# A helical minibinder for an Asgard Roadblock protein

A tyrosine sits on a helix at this site, beside an expanse of aliphatic side chains bordered by charged ones. The target is a Roadblock/LAMTOR2 domain-containing protein from the Asgard group, and the binder has 63 residues. Nothing here was measured: every structure and outcome is a prediction.

Target sequence: MSDMREIEKKITVILQRVASEVDLHTLALITTEGRRIAYFSKMNVDPDLLSASVAAILNMGQMTVSQFQQGELLEIVVRGSEGYTIVSCAGQGFLMIGAGIQSSDLGLTVSVLRDYSKMIGEILSI

Starting binder: SIKWTEEEIEEIEELMEELEEEIKRLKEELEESGEDDEEAKEEIEEMEDMLVVLQALLMASLQ

This is the structural model for those sequences.
Amino acid sequence: MSDMREIEKKITVILQRVASEVDLHTLALITTEGRRIAYFSKMNVDPDLLSASVAAILNMGQMTVSQFQQGELLEIVVRGSEGYTIVSCAGQGFLMIGAGIQSSDLGLTVSVLRDYSKMIGEILSI
Amino acid sequence: SIKWTEEEIEEIEELMEELEEEIKRLKEELEESGEDDEEAKEEIEEMEDMLVVLQALLMASLQ
Repeated sequence: MSDMREIEKKITVILQRVASEVDLHTLALITTEGRRIAYFSKMNVDPDLLSASVAAILNMGQMTVSQFQQGELLEIVVRGSEGYTIVSCAGQGFLMIGAGIQSSDLGLTVSVLRDYSKMIGEILSI
Repeated sequence: SIKWTEEEIEEIEELMEELEEEIKRLKEELEESGEDDEEAKEEIEEMEDMLVVLQALLMASLQ
């Protein structure tokens, strides 16, 4: 039986390459229930706190797009003075989360995560 | 979009094959046991989710 920890390490390396290409210090894929599928971070971020924070933000985002009749939630961008976090909906059950330092490339980064999220949704047929 | 080198594509494809083989093995063990092994079902689900992620990464490279 292959060691699942070895497989997880290899996926983390792949995720690190994605994060490096868009200058993210954190890149995570989780289920909407909070289970981590893949995780890479240069920061010492508590994964459980991150999952809880994202769930709260998603709930509010979903209520907002519903209130304004904007359709389904696609993504949320949280911008701070020193960085940003992007939460991108990947089909009905997955989320892509990226975090980075404030830069002029925020729009490109959002577009890249959106593209990956769309592909995940297509693979899941939702 | 990110373009993987040929070596990186091969690495991702090998990892996907490894996951597919392990999923098949666990599913066969689950069927042979006939028991409701929740831990095995969770492990299979985790590996299937990892496959979705890897497939999405490869598809992005082909654009």

Each round changed the incumbent, the best binder so far.

## The charged border and nearby helices

Round 1 combined Glu8Asp and Leu54Phe. Binder Glu8 had formed a salt bridge with target Arg17, while Leu54 grazed target Ile11 and Ile14. The model made the variant far less likely to bind than the start and could not place it reliably. A shorter acid or a crowding ring may have been responsible.

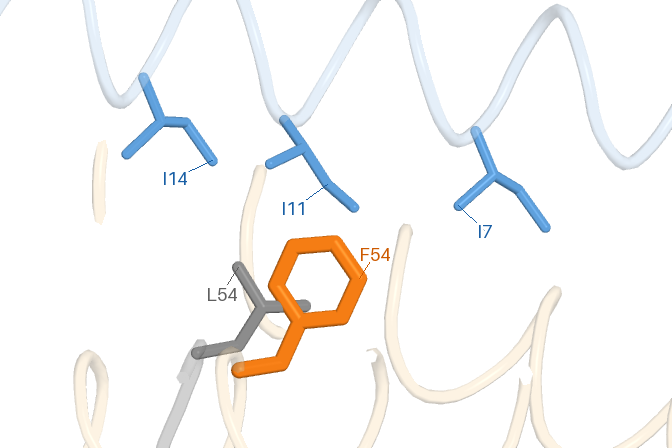
Leu54Phe near target Ile7, Ile11 and Ile14, with the old side chain gray, the new one orange and target residues blue. The close-ups each come from a single predicted structure, whose polar contacts are dashed; the text goes by what most predictions agree on, which may be fewer bonds.

Round 2 paired Ser33Lys with Glu46Lys. Binder Ser33 had no lasting contact, and Glu46 lay close to target Glu8. By the model, this design was far more likely to bind, and it became the incumbent. Lys46 formed a salt bridge with target Glu8, and binder Val53 gained target Phe94. Since Lys33 also lacked a partner, turning repulsion into attraction at position 46 was the likelier cause, though it was not tested alone.

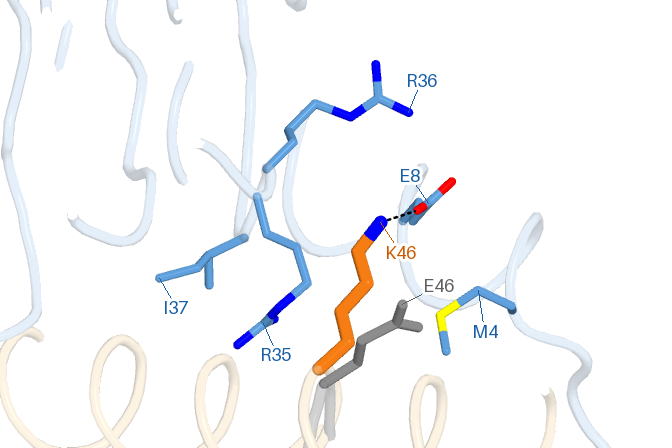
Glu46Lys near target Met4, Glu8, Arg35 and Ile37.

## The hydrophobic centre and its flanks

Round 3 tried Ile2Leu and Ala56Val. In the binder's opening loop, Ile2 had touched target Val18, Glu21 and Tyr116; in its second helix, Ala56 met target Met119 and Ile120. Predicted binding became far less likely, with no dependable arrangement of the complex. The space around position 56 may have been too tight for valine.

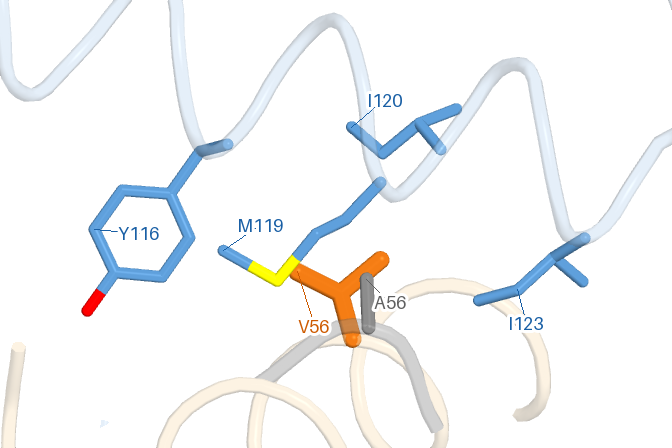
Ala56Val near target Tyr116, Met119, Ile120 and Ile123.

Round 4 brought Ser1Arg and Val53Tyr. Binder Ser1 had no regular partner, while Val53 rested on target strand residues Leu29 and Phe94. The model judged this pair far less likely to bind. Tyr53 kept Leu29 but lost Phe94, and binder Lys46 gained target Met4. A large ring with a polar tip perhaps fitted this nonpolar floor poorly.

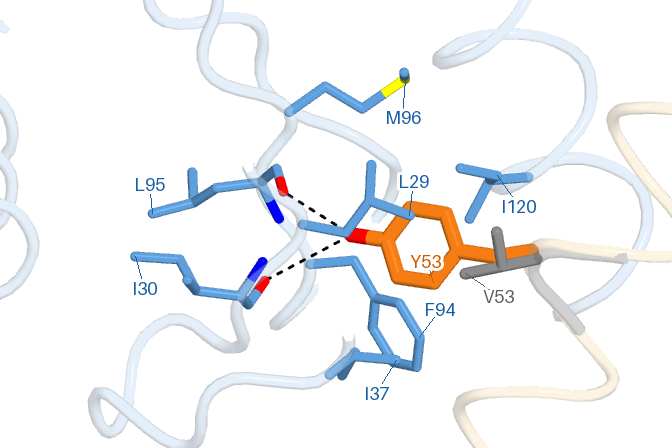
Val53Tyr near target Leu29, Ile37 and Phe94.

In round 5, Ile2Leu came with Met50Asp. Binder Ile2 had the loop contacts described above, and Met50 lay against target Met4 and Ile11. Binding was far less likely by the model, which found no trustworthy placement. Putting an acid on a nonpolar patch near target Glu8 was plausibly costly, although Ile2Leu, shared with round 3, could have contributed both times.

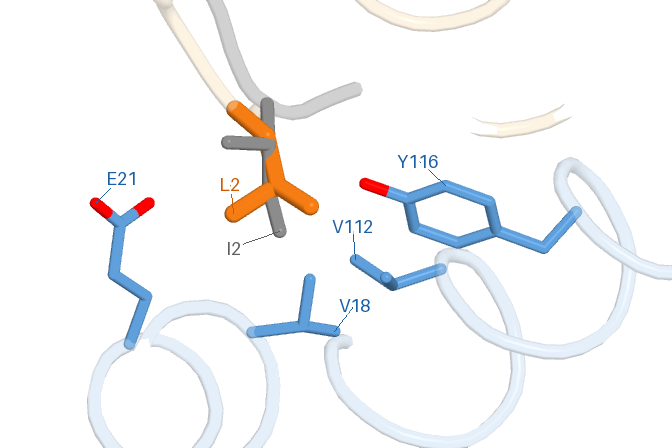
Ile2Leu near target Val18, Glu21 and Tyr116.

Round 6 joined Met50Gln to Val52Ala. Binder Met50 had touched target Met4 and Ile11, and Val52 target Phe94, Ile123 and Leu124. The variant was computed to be less likely to bind. Gln50 hydrogen-bonded to target Glu8 and the Ile37 backbone, while Ala52 retained only Leu124. The new polar bonds apparently did not repay the lost hydrophobic packing.

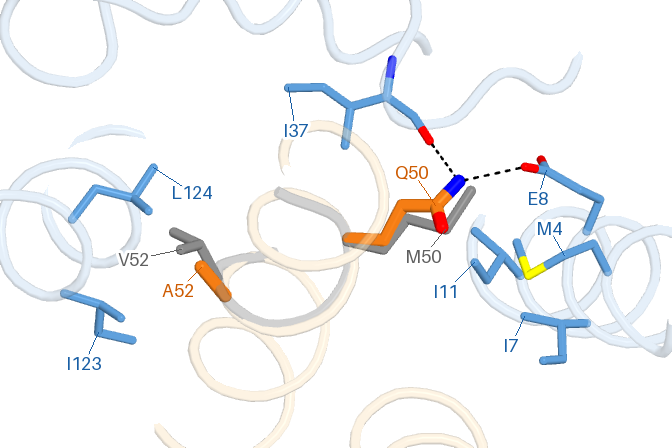
Met50Gln and Val52Ala near target Glu8, Ile11, Ile37, Ile123 and Leu124.

Round 7 made Gln55Ser and Leu57Tyr, where the old residues had met target Ile123 and Tyr116, respectively. The modelled chance of binding fell steeply, and the binder's position became uncertain. Serine may have been too short to reach, or tyrosine too bulky to fit.

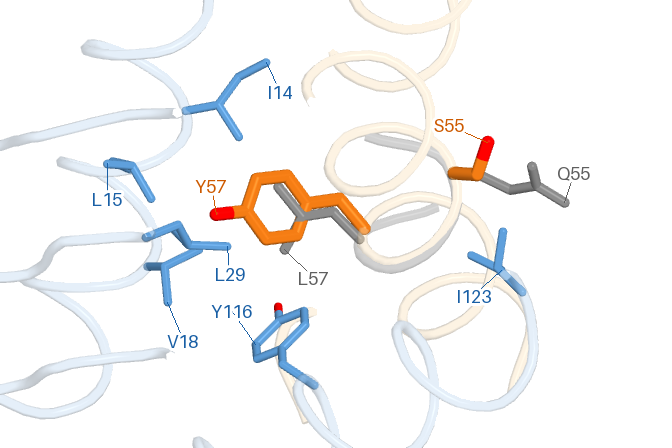
Leu57Tyr and Gln55Ser near target Leu15, Val18, Tyr116 and Ile123.

Round 8 tested Glu8Met and Met47Phe. Binder Glu8 had paired with target Arg17, and Met47 leaned on target Met4. This design was less likely to bind, according to the model. Phe47 added target Ile7, but Met8 touched Arg17 without a salt bridge, and binder Trp4 traded target Ile14 and Arg17 for Tyr116. Losing the charge pair may have outweighed the added packing.

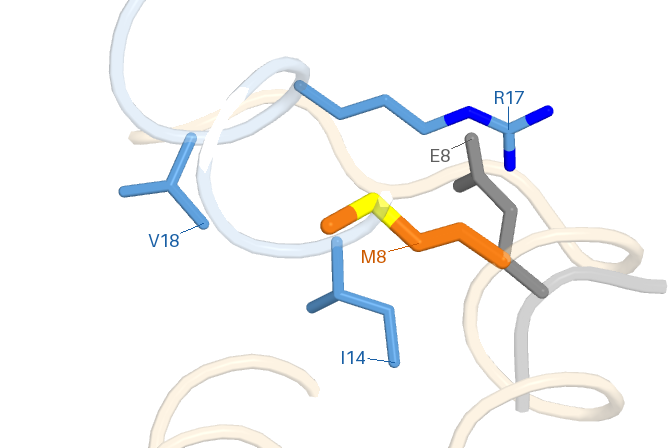
Glu8Met near target Ile14, Arg17 and Val18.

Round 9 combined Val53Leu and Gln55Met. Binder Val53 had contacted target Leu29 and Phe94, and Gln55 target Ile123. The model rated the result more likely to bind, making it the incumbent. Leu53 kept only Leu29, and Met55 kept Ile123. Binder Val52 shifted from target Phe94 to Ile120, Ser1 met target Tyr116, and Ile2 exchanged packing on that tyrosine for a backbone hydrogen bond. A fuller aliphatic side chain at 53, a less polar one at 55, or both may have improved the fit.

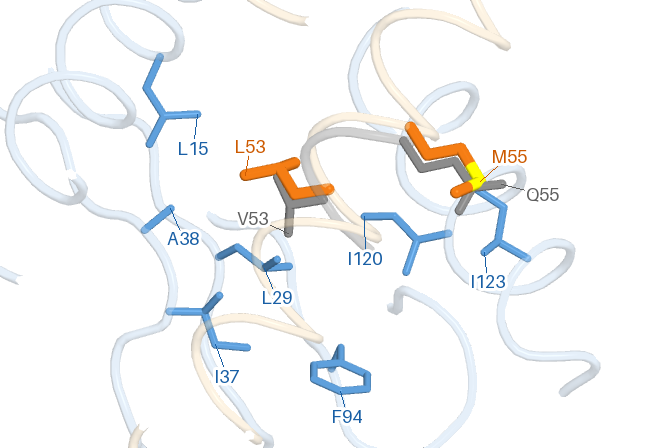
Val53Leu and Gln55Met near target Leu29, Phe94, Ile120 and Ile123.

## Around target Tyr116

Round 10 introduced Ile2Ala and Leu54Met. Besides its backbone bond, binder Ile2 had covered target Arg17, Val18 and Glu21; Leu54 sat on target Ile11 and Ile14. The prediction was a design less likely to bind. Met54 kept both partners, but Ala2 held no stable contact and binder Ser1 left target Tyr116, suggesting that the loop had lost its anchor.

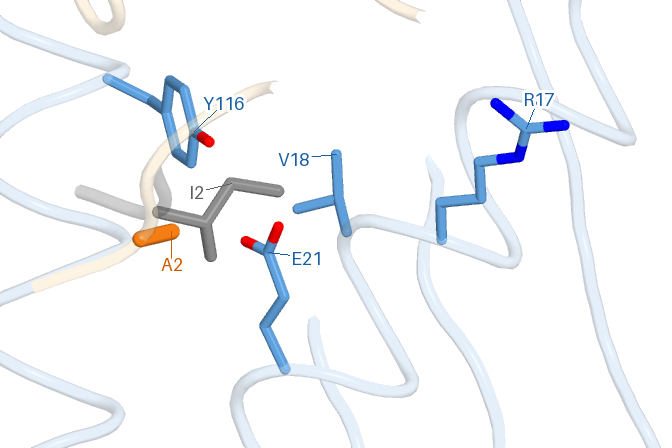
Ile2Ala near target Arg17, Val18, Glu21 and Tyr116.

Round 11 coupled Glu8Asp with Ala60Phe. Binder Glu8 had bridged to target Arg17, and Ala60 touched target Tyr116. Binding became far less likely in the model. Asp8 preserved the salt bridge, and Phe60 reached target Asp115 and Tyr116, but binder Ser1 and Ile2 lost their hold on that tyrosine. The new ring may have displaced the loop.

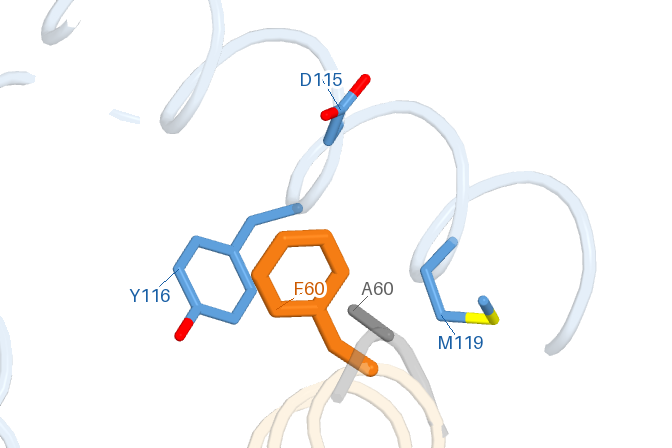
Ala60Phe near target Asp115, Tyr116 and Met119.

## The target's first helix and strands

Round 12 made Glu43Asp and Leu54Trp. Binder Glu43 had rested on target Met4, and Leu54 on target Ile11 and Ile14. The model found the variant far less likely to bind and gave no reliable complex. As in round 1, an aromatic side chain may have overfilled position 54.

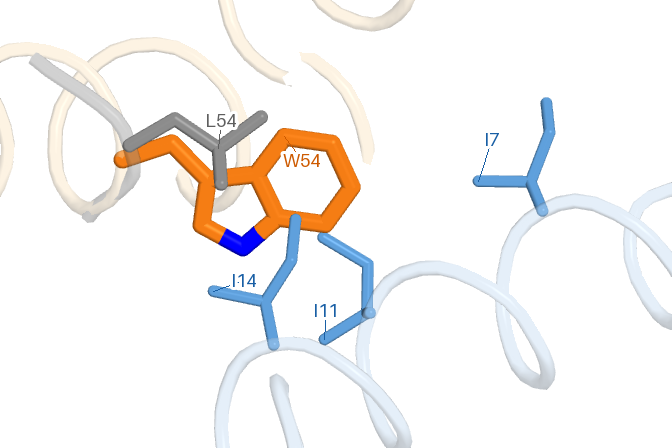
Leu54Trp, laid onto the earlier design's pose, near target Ile7, Ile11 and Ile14.

Round 13 tried Ser1Lys and Leu53Asn, replacing residues that had touched target Tyr116 and Leu29, respectively. The computed likelihood of binding dropped sharply, and no convincing placement emerged. Asparagine is close to leucine in size, so burying its polar amide was a plausible penalty.

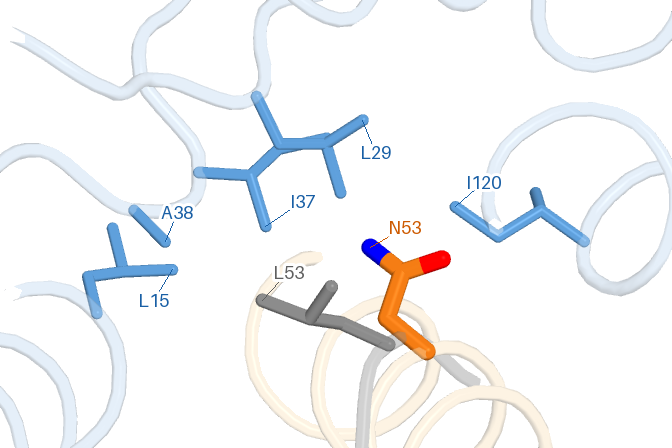
Leu53Asn, laid onto the earlier design's pose, near target Leu15, Leu29 and Ile37.

Round 14 paired Met50Trp with Leu54Tyr. Binder Met50 had lain against target Ile11 and Ile37, and Leu54 against target Ile11 and Ile14. By the model, the design was far less likely to bind, and its docking was unresolved. Large rings one helical turn apart probably crowded target Ile11.

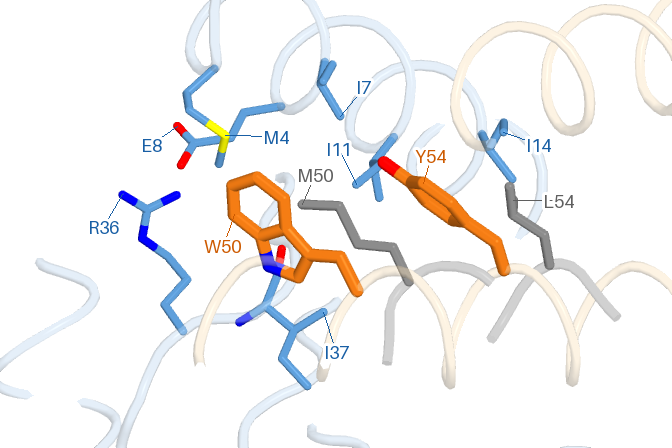
Met50Trp and Leu54Tyr near target Ile7, Ile11, Ile14 and Ile37.

Round 15 brought Lys46Phe and Leu53Met. Binder Lys46 had bridged to target Glu8 and touched Ile37, while Leu53 met target Leu29. This variant came out less likely to bind in the model. Phe46 contacted target Met4, Arg35 and Ile37, and Met53 added target Ile11 and Ala38. However, the Glu8 bridge vanished, as did that between binder Asp49 and target Arg35. Broader packing seemingly could not replace those charge pairs.

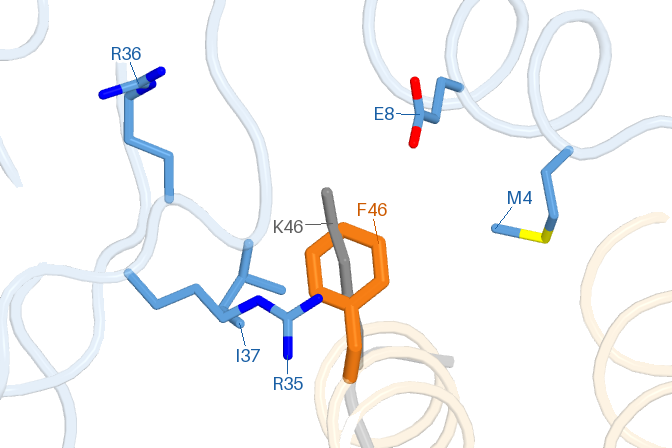
Lys46Phe near target Met4, Glu8, Arg35 and Ile37.

Round 16 tested Ile2Trp and Asp49Tyr. Binder Ile2 had touched target Arg17, Val18, Glu21 and Tyr116; Asp49 bridged to target Arg35 and lay on Ile37 and Phe94. The model considered binding less likely. Both rings kept the old packing, but the backbone bond to Tyr116 and the Arg35 bridge were lost, which may explain the decline.

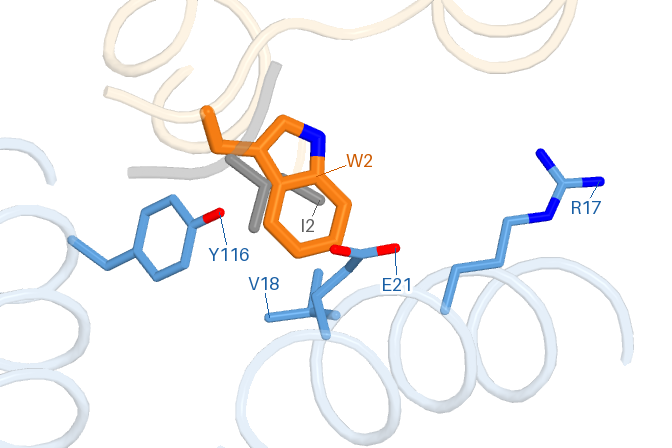
Ile2Trp near target Arg17, Val18, Glu21 and Tyr116.

## The whole interface

The best design came from round 9 and carried Ser33Lys, Glu46Lys, Val53Leu and Gln55Met. The model placed it confidently and made it far more likely to bind than the start.

Final binder: SIKWTEEEIEEIEELMEELEEEIKRLKEELEEKGEDDEEAKEEIEKMEDMLVLLMALLMASLQ

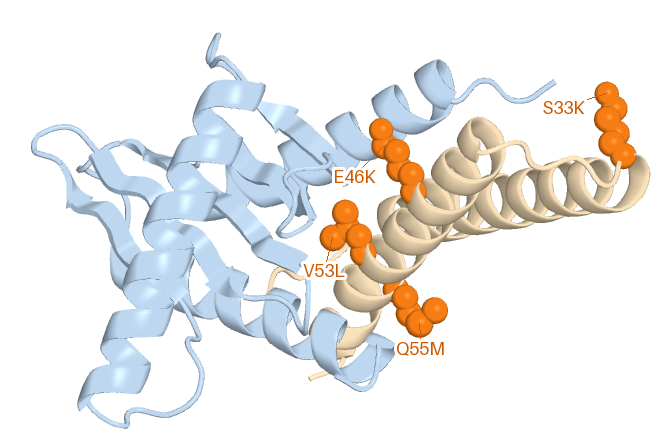
The final complex, with the target pale blue, the binder pale orange and side chains that differ from the start as orange spheres.

Because changes came in pairs, preferences at single positions remain inferences. The predictions favored a nonaromatic, hydrophobic face on the binder's second helix: Met50 and Leu54 against target Ile11, Leu53 on target Leu29, Val52 and Met55 by target Ile123, and small alanines at 56 and 60. Around it, they favored complementary charges, with binder Lys46 facing target Glu8, binder Glu8 facing target Arg17, and binder Asp49 facing target Arg35. Isoleucine at binder position 2 appeared to hold the loop beside target Tyr116. The predictions favored avoiding aromatic bulk on the hydrophobic face, polar residues at 50 and 53, and an acid at 46.